The target, acyl-homoserine-lactone synthase from Pseudomonas amygdali pv. tabaci: MSSGFEFQLASYTTMPVTLLETLYSMRKKIFSDRLEWKVRVSHAFEFDEYDNAATTYLVGSWNGVPLAGLRLINTCDPYMLEGPFRSFFDCPAPKNAAMAESSRFFVDTARARSLGILHAPLTEMLLFSMHNHAALSGLQSIITVVSKAMARIVRKSGWEHHVLSTGEASPGETVLLLEMPVTADNHQRLLGNIALRQPVTDDLLRWPIALGVSGSAPQACMHSAA

The starting binder, a 126-residue nanobody: QVQLVESGGGLVQAGGSLRLSCAASGLTLSKYIMAWFRRAPGKEREFVAAILWRVGITYYADSVKGRFTISRDHAKNTVSLQMNSLRPEDTAVYYCAALRPYYFGDIFSPGDYDYWGQGTRVTVSA

Modelled complex:
Amino acid sequence: MSSGFEFQLASYTTMPVTLLETLYSMRKKIFSDRLEWKVRVSHAFEFDEYDNAATTYLVGSWNGVPLAGLRLINTCDPYMLEGPFRSFFDCPAPKNAAMAESSRFFVDTARARSLGILHAPLTEMLLFSMHNHAALSGLQSIITVVSKAMARIVRKSGWEHHVLSTGEASPGETVLLLEMPVTADNHQRLLGNIALRQPVTDDLLRWPIALGVSGSAPQACMHSAA
Amino acid sequence: QVQLVESGGGLVQAGGSLRLSCAASGLTLSKYIMAWFRRAPGKEREFVAAILWRVGITYYADSVKGRFTISRDHAKNTVSLQMNSLRPEDTAVYYCAALRPYYFGDIFSPGDYDYWGQGTRVTVSA
Repeated sequence: MSSGFEFQLASYTTMPVTLLETLYSMRKKIFSDRLEWKVRVSHAFEFDEYDNAATTYLVGSWNGVPLAGLRLINTCDPYMLEGPFRSFFDCPAPKNAAMAESSRFFVDTARARSLGILHAPLTEMLLFSMHNHAALSGLQSIITVVSKAMARIVRKSGWEHHVLSTGEASPGETVLLLEMPVTADNHQRLLGNIALRQPVTDDLLRWPIALGVSGSAPQACMHSAA
Repeated sequence: QVQLVESGGGLVQAGGSLRLSCAASGLTLSKYIMAWFRRAPGKEREFVAAILWRVGITYYADSVKGRFTISRDHAKNTVSLQMNSLRPEDTAVYYCAALRPYYFGDIFSPGDYDYWGQGTRVTVSA
């Protein structure tokens, strides 16, 4: 019997509209309303040009109620480090089929509190699910632009990583470019940190579950179409 | 050109052990997920175990967890399945399979796998 938690994988094109709208609504609450990031908002939703056919979503739910998420784009497709984040760093933006960019990582702690599950290691489960997906997809690493606060969260999760570059989003606002390797050692560290707080279930080991989709994600950087 | 060849099947008494091996040719296994499936008489193929070759992460069916161990040998280009504490319900033809990773692949579904061996028979007597 499951613990009530479920982490699901979906593409932009195949995600149910109501789930996608829920995800964008949660992103508005967290990134615009609470964190006051300069993000594009349309009505009750936060989404941008990186929410497109190349985008994969990981969504965490409890008893069918979404409360956590992130998005992934392979670096062979247009991604945020190439665009709005480019000026934060002096290093080149990689194009590598074995590397995907993670962005819009969140856990809705207010919702978790109202559901009585704030004690659950939701952040760690989301990171572990991302690592599982990346490993199953043949990715060698995840690249991400994070605040110092998010970098601390990654460090505490046990996902050992490299700081490729440090930059500023604005004067005084430090951001880091992380490369997070997909490895057996990181898999075990992430799992071990979850195990300290709750039993390891078969569900946890198999997350994320594909949400009614067939696989077609790119495994190599695309050249001109033939 | 691609070949997966299983070996190590046979007859064993309940409680016994057996080690299956899968030799691969024509594949660069580091680019693949390698798995074992089995088919009992009158049933469909079911997932047994998988290993993500590059990273060494493993997955097991609930029915075999703790009894079976999948492993890889980089030098021999082989995958193995160590089967301990065997039971009569483990009786099946065991197949080696290879899957090229992709984002929405289902490693537990035989329909997703690109290459298959011919199988090796395992019979567990009471």

The site centred on a target helix bearing His133, Ala135, Leu136 and Ser137. All three binder CDRs reached it, and binder Ile33, Leu52, Tyr59 and Ile107 gathered around target Leu136. Nearby lay the target's His187 and its strand from Leu9 to Ser11.

All structures and binding effects here are computed estimates that experiments would have to confirm. Numbering is sequential along each chain and follows no antibody scheme. The starting design was the current lead until a variant surpassed it.

## Ile57Val

Binder Ile57, in CDR2, rested against target His187. The valine variant was predicted to bind far more weakly than the current lead. No reliable pose emerged, but valine is only one carbon smaller, so the reach of isoleucine may have mattered.

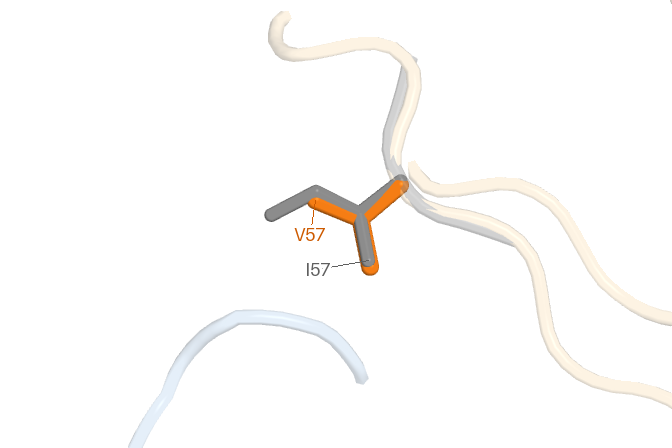
Ile57Val, with the old binder laid onto the new pose, the old side chain gray and the new orange; target residues, otherwise blue, are too distant to appear. Dashes in these pictures mark polar contacts in a single prediction; the description keeps to bonds found in a majority of the models.

## Tyr59Ser

Binder Tyr59, also in CDR2, lay against target Leu136. The prediction for serine was severely impaired binding. Its contacts could not be assigned with confidence. A small polar group probably could not cover the hydrophobic leucine as the aromatic ring had.

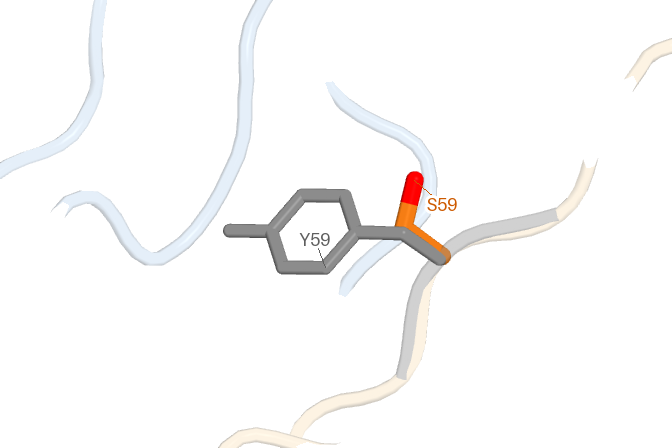
Tyr59Ser, with the old binder laid onto the new pose and no target residue near enough to draw.

## Tyr102Glu

In CDR3, binder Tyr102 only grazed target Leu136, Ser137, Ser216 and Ala217. The glutamate form was predicted to perform far worse than the current lead, and its placement was uncertain. Since tyrosine had made so little contact, the added negative charge was a likelier cause than lost packing.

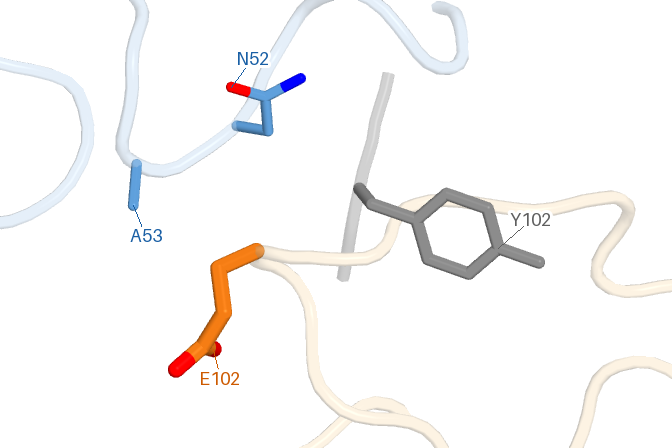
Tyr102Glu, with the old binder laid onto the new pose, beside target Asn52 and Ala53.

## Tyr103Met

Binder Tyr103, in CDR3, sat against target Thr56, His133 and Ser137. With methionine there, computed binding was weaker than that of the current lead. No dependable pose was found. Methionine lacks both the ring and the hydroxyl, and either loss could have mattered beside these polar residues.

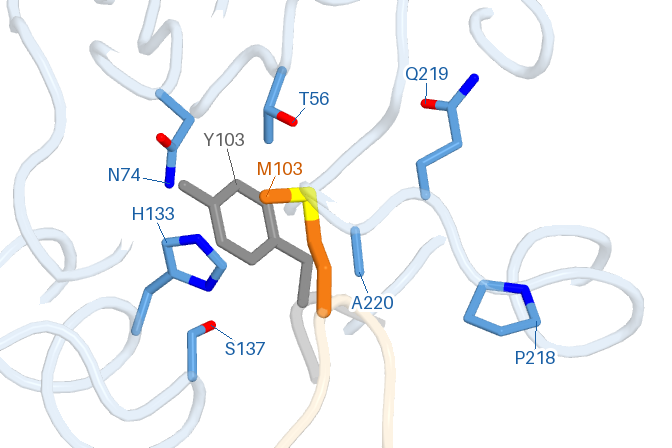
Tyr103Met, with target residues including Thr56, His133 and Ser137.

## Ile57Ser

Serine replaced the binder isoleucine that leaned on target His187. Modelling indicated greatly impaired binding and left the pose unresolved. As with valine, the likely cost was a loss of nonpolar surface against the histidine ring.

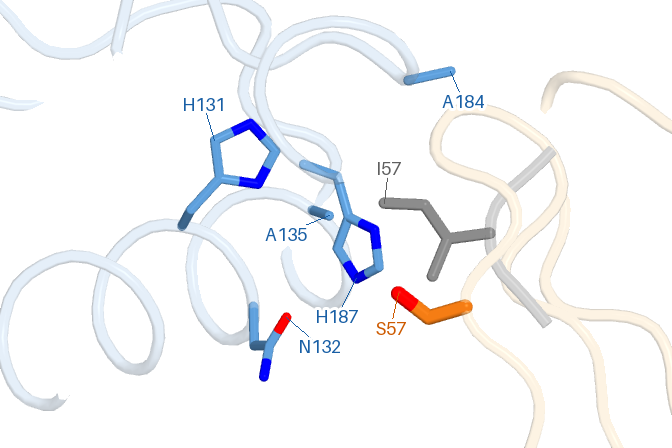
Ile57Ser, with target His131, Asn132, Ala135, Ala184 and His187.

## Tyr103Val

Valine replaced the binder ring that met target Thr56, His133 and Ser137. This form was expected to perform far worse than the current lead. No trustworthy contacts emerged, though a short, wholly nonpolar side chain may have been a poor partner for this polar patch.

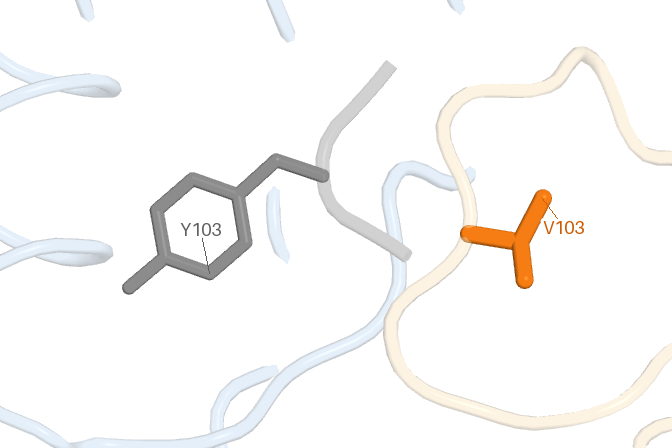
Tyr103Val, with the old binder laid onto the new pose and no target residue within drawing range.

## Tyr103Phe

This change removed only the hydroxyl from binder Tyr103, keeping the ring that touched target Thr56, His133 and Ser137. Predicted binding was far weaker than that of the current lead, with no reliable pose. That implicated the hydroxyl, although the starting structure showed no hydrogen bond to explain its importance.

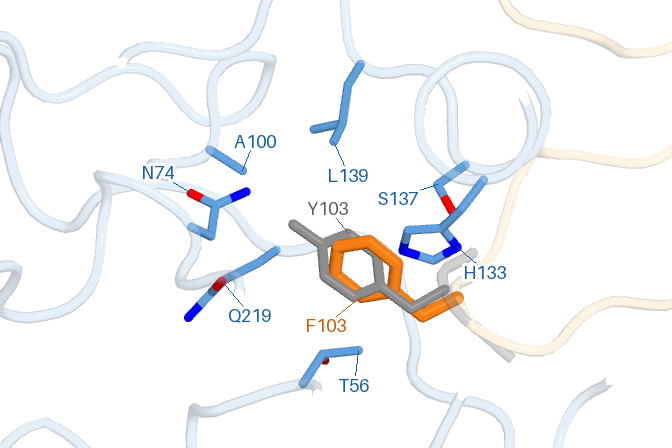
Tyr103Phe, with target residues including Thr56, Asn74, His133 and Ser137.

## Tyr102Ser

Serine replaced binder Tyr102, which had brushed target Leu136, Ser137, Ser216 and Ala217. The prediction was improved binding, and this variant became the current lead.

Ser102 kept only faint contact with target Leu136 and Ser137, while binder Arg54 lost its hydrogen bond to the backbone of target Val182. These contacts did not explain the gain. Shedding a bulky, little-used ring may have helped the loop settle.

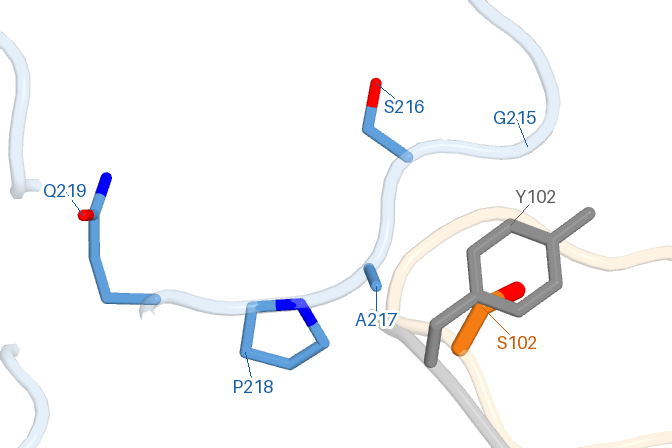
Tyr102Ser, beside the target loop from Gly215 to Gln219.

## Ser102Arg

The binder's new serine, in light contact with target Leu136 and Ser137, became arginine. This form was predicted to perform better than the current lead and was carried forward.

Arg102 skimmed the same residues, along with target Ser216 and Ala217. Binder Arg54 regained its bond to target Val182, and binder Tyr103 formed a hydrogen bond to target Asn74, so the benefit may have been indirect. Charge may also have contributed, since glutamate fared worst here and arginine best, although Arg102 formed no salt bridge.

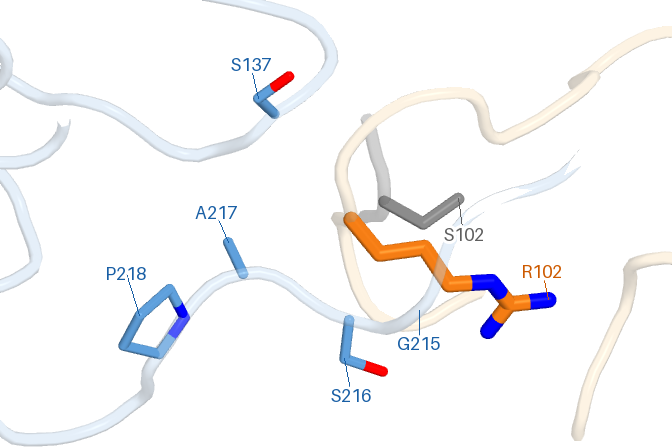
Ser102Arg, with target Ser137 and Gly215 to Pro218.

## Ile57His

Histidine took the place of binder Ile57, against target His187. Its computed binding was far weaker than that of the current lead, and no pose could be trusted. Taken with valine and serine, this suggested that the position needed both the size and the nonpolar character of isoleucine.

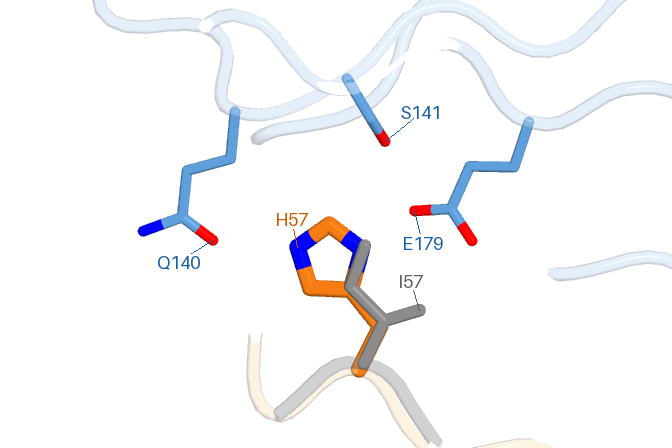
Ile57His, with the old binder laid onto the new pose, near target Gln140, Ser141 and Glu179.

## Phe104Gly

Binder Phe104, in CDR3, covered target Leu9, Ala10, Ser11, Ala210 and Ser214. Modelling of the glycine variant indicated slightly improved binding, making it the current lead.

Gly104 only grazed target Leu9 and Ala210, but other contacts shifted. Binder Ile57 reached target Thr183, and binder Tyr59 met target His187 and hydrogen-bonded to Asn132. In exchange, the binder lost the Arg54 bond to target Val182, the Lys65 salt bridge to target Asp202 and the Pro101 contact with target Gly138. Glycine's small size and flexibility perhaps let the binder reseat for a small net gain.

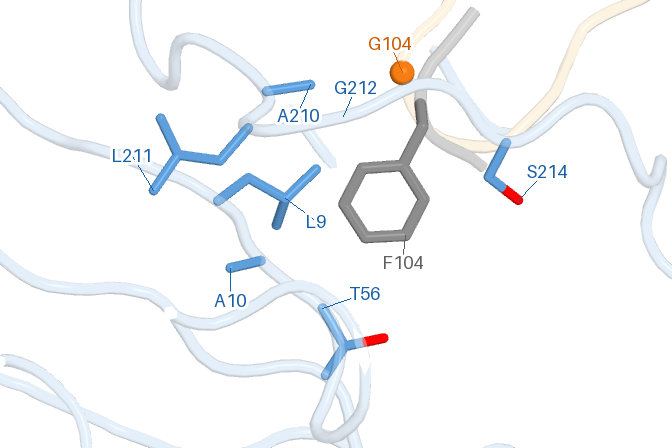
Phe104Gly, with target residues including Leu9, Ala10, Ala210 and Ser214.

## Leu52Phe

Binder Leu52, in CDR2, fitted against target Ala135 and Leu136. The phenylalanine form was predicted to perform far worse than the current lead. Its pose was uncertain, but the larger, rigid ring plausibly crowded the helix.

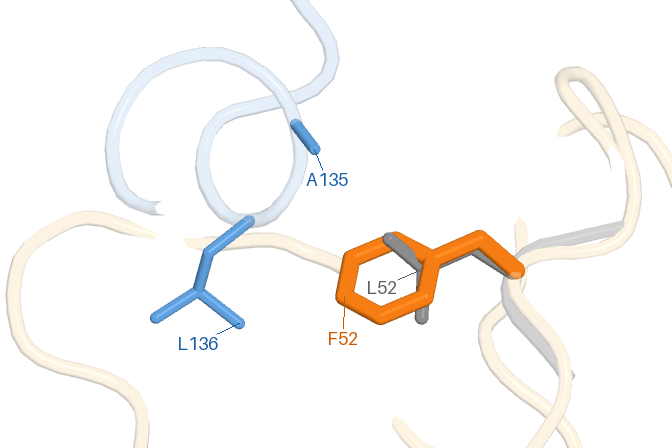
Leu52Phe, with target Ala135 and Leu136.

## Tyr103Pro

In the current lead, binder Tyr103 touched target Leu9, Thr56 and His133 and hydrogen-bonded to the backbone of Ser11. The proline variant was computed to bind more weakly.

Pro103 rested only on target Ser137. The Lys65 salt bridge returned, but binder Ile57, Tyr59 and Pro101 lost contact with target Thr183, His187 and Ser137, respectively. Proline offers no hydrogen-bond donor and restricts the backbone, and both probably counted against it.

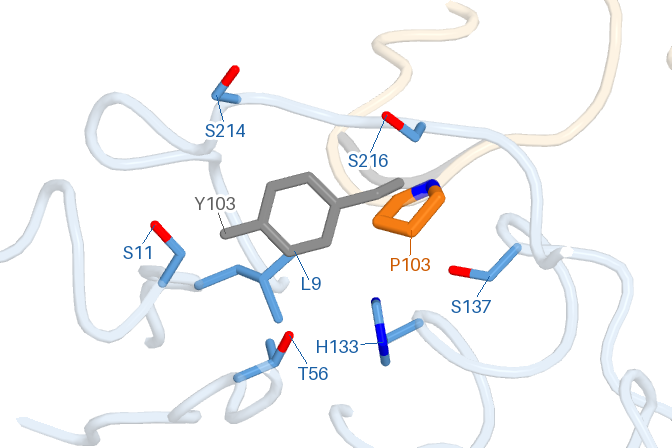
Tyr103Pro, with target residues including Leu9, Ser11, His133 and Ser137.

## Tyr103Thr

Threonine replaced the same binder tyrosine, which contacted target Leu9, Ser11, Thr56 and His133. The prediction was essentially unaltered binding, and the current lead was kept.

Thr103 lay against target His133 and Ser214 and made backbone-to-backbone hydrogen bonds with Gly215 and Ser216. Binder Ile33 lost contact with target Leu136, as did binder Pro101 with target Ser137. The new bonds may have offset these losses and the missing ring. Threonine also retains a hydroxyl, unlike the other replacements here, though some were tested in a different background.

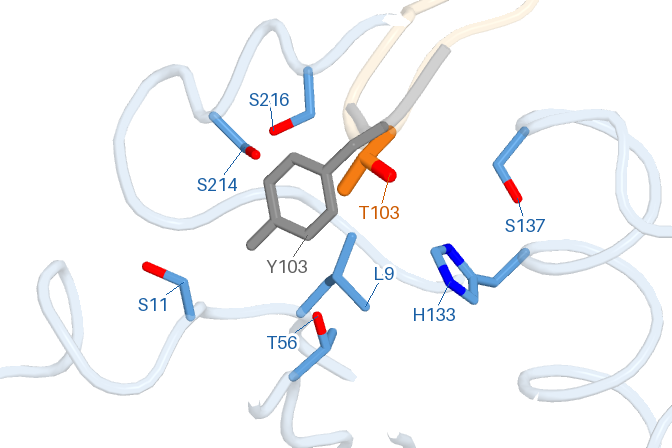
Tyr103Thr, with target residues including His133, Ser214 and Ser216.

## The final design and the target's preferences

The best design overall: QVQLVESGGGLVQAGGSLRLSCAASGLTLSKYIMAWFRRAPGKEREFVAAILWRVGITYYADSVKGRFTISRDHAKNTVSLQMNSLRPEDTAVYYCAALRPRYGGDIFSPGDYDYWGQGTRVTVSA

It carried Tyr102Arg and Phe104Gly and was predicted to bind far better than the start, with moderate confidence in the modelled interface. In this complex, binder Arg102 touched target Gly215 and shared a backbone hydrogen bond with target Leu136.

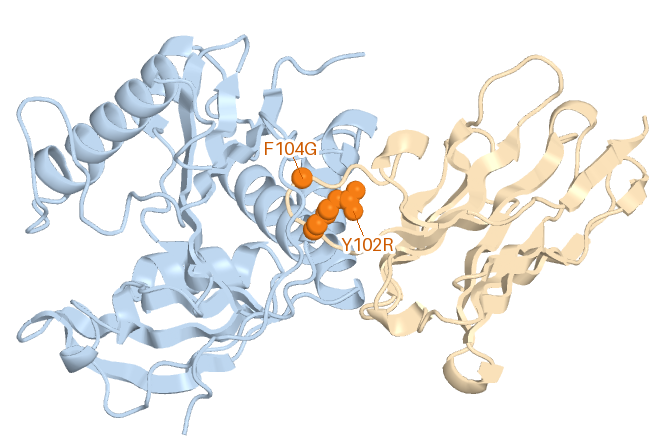
The final complex, with the target pale blue, the binder pale orange and side chains differing from the start as orange spheres.

The predictions favored nonpolar cover for target Leu136, supplied by binder Ile33, Leu52 and Ile107. Beside target His187, they favored isoleucine at binder position 57 and tyrosine at 59. Binder Arg54 bonded to the backbone of target Leu139 and binder Phe108 lay against target Arg206, though neither was varied. In CDR3, the preference was for arginine at 102, a hydroxyl-bearing tyrosine or threonine at 103 and, narrowly, glycine at 104. The predictions disfavored phenylalanine at 52, smaller or polar residues at 57, serine at 59, glutamate at 102 and nonpolar replacements at 103.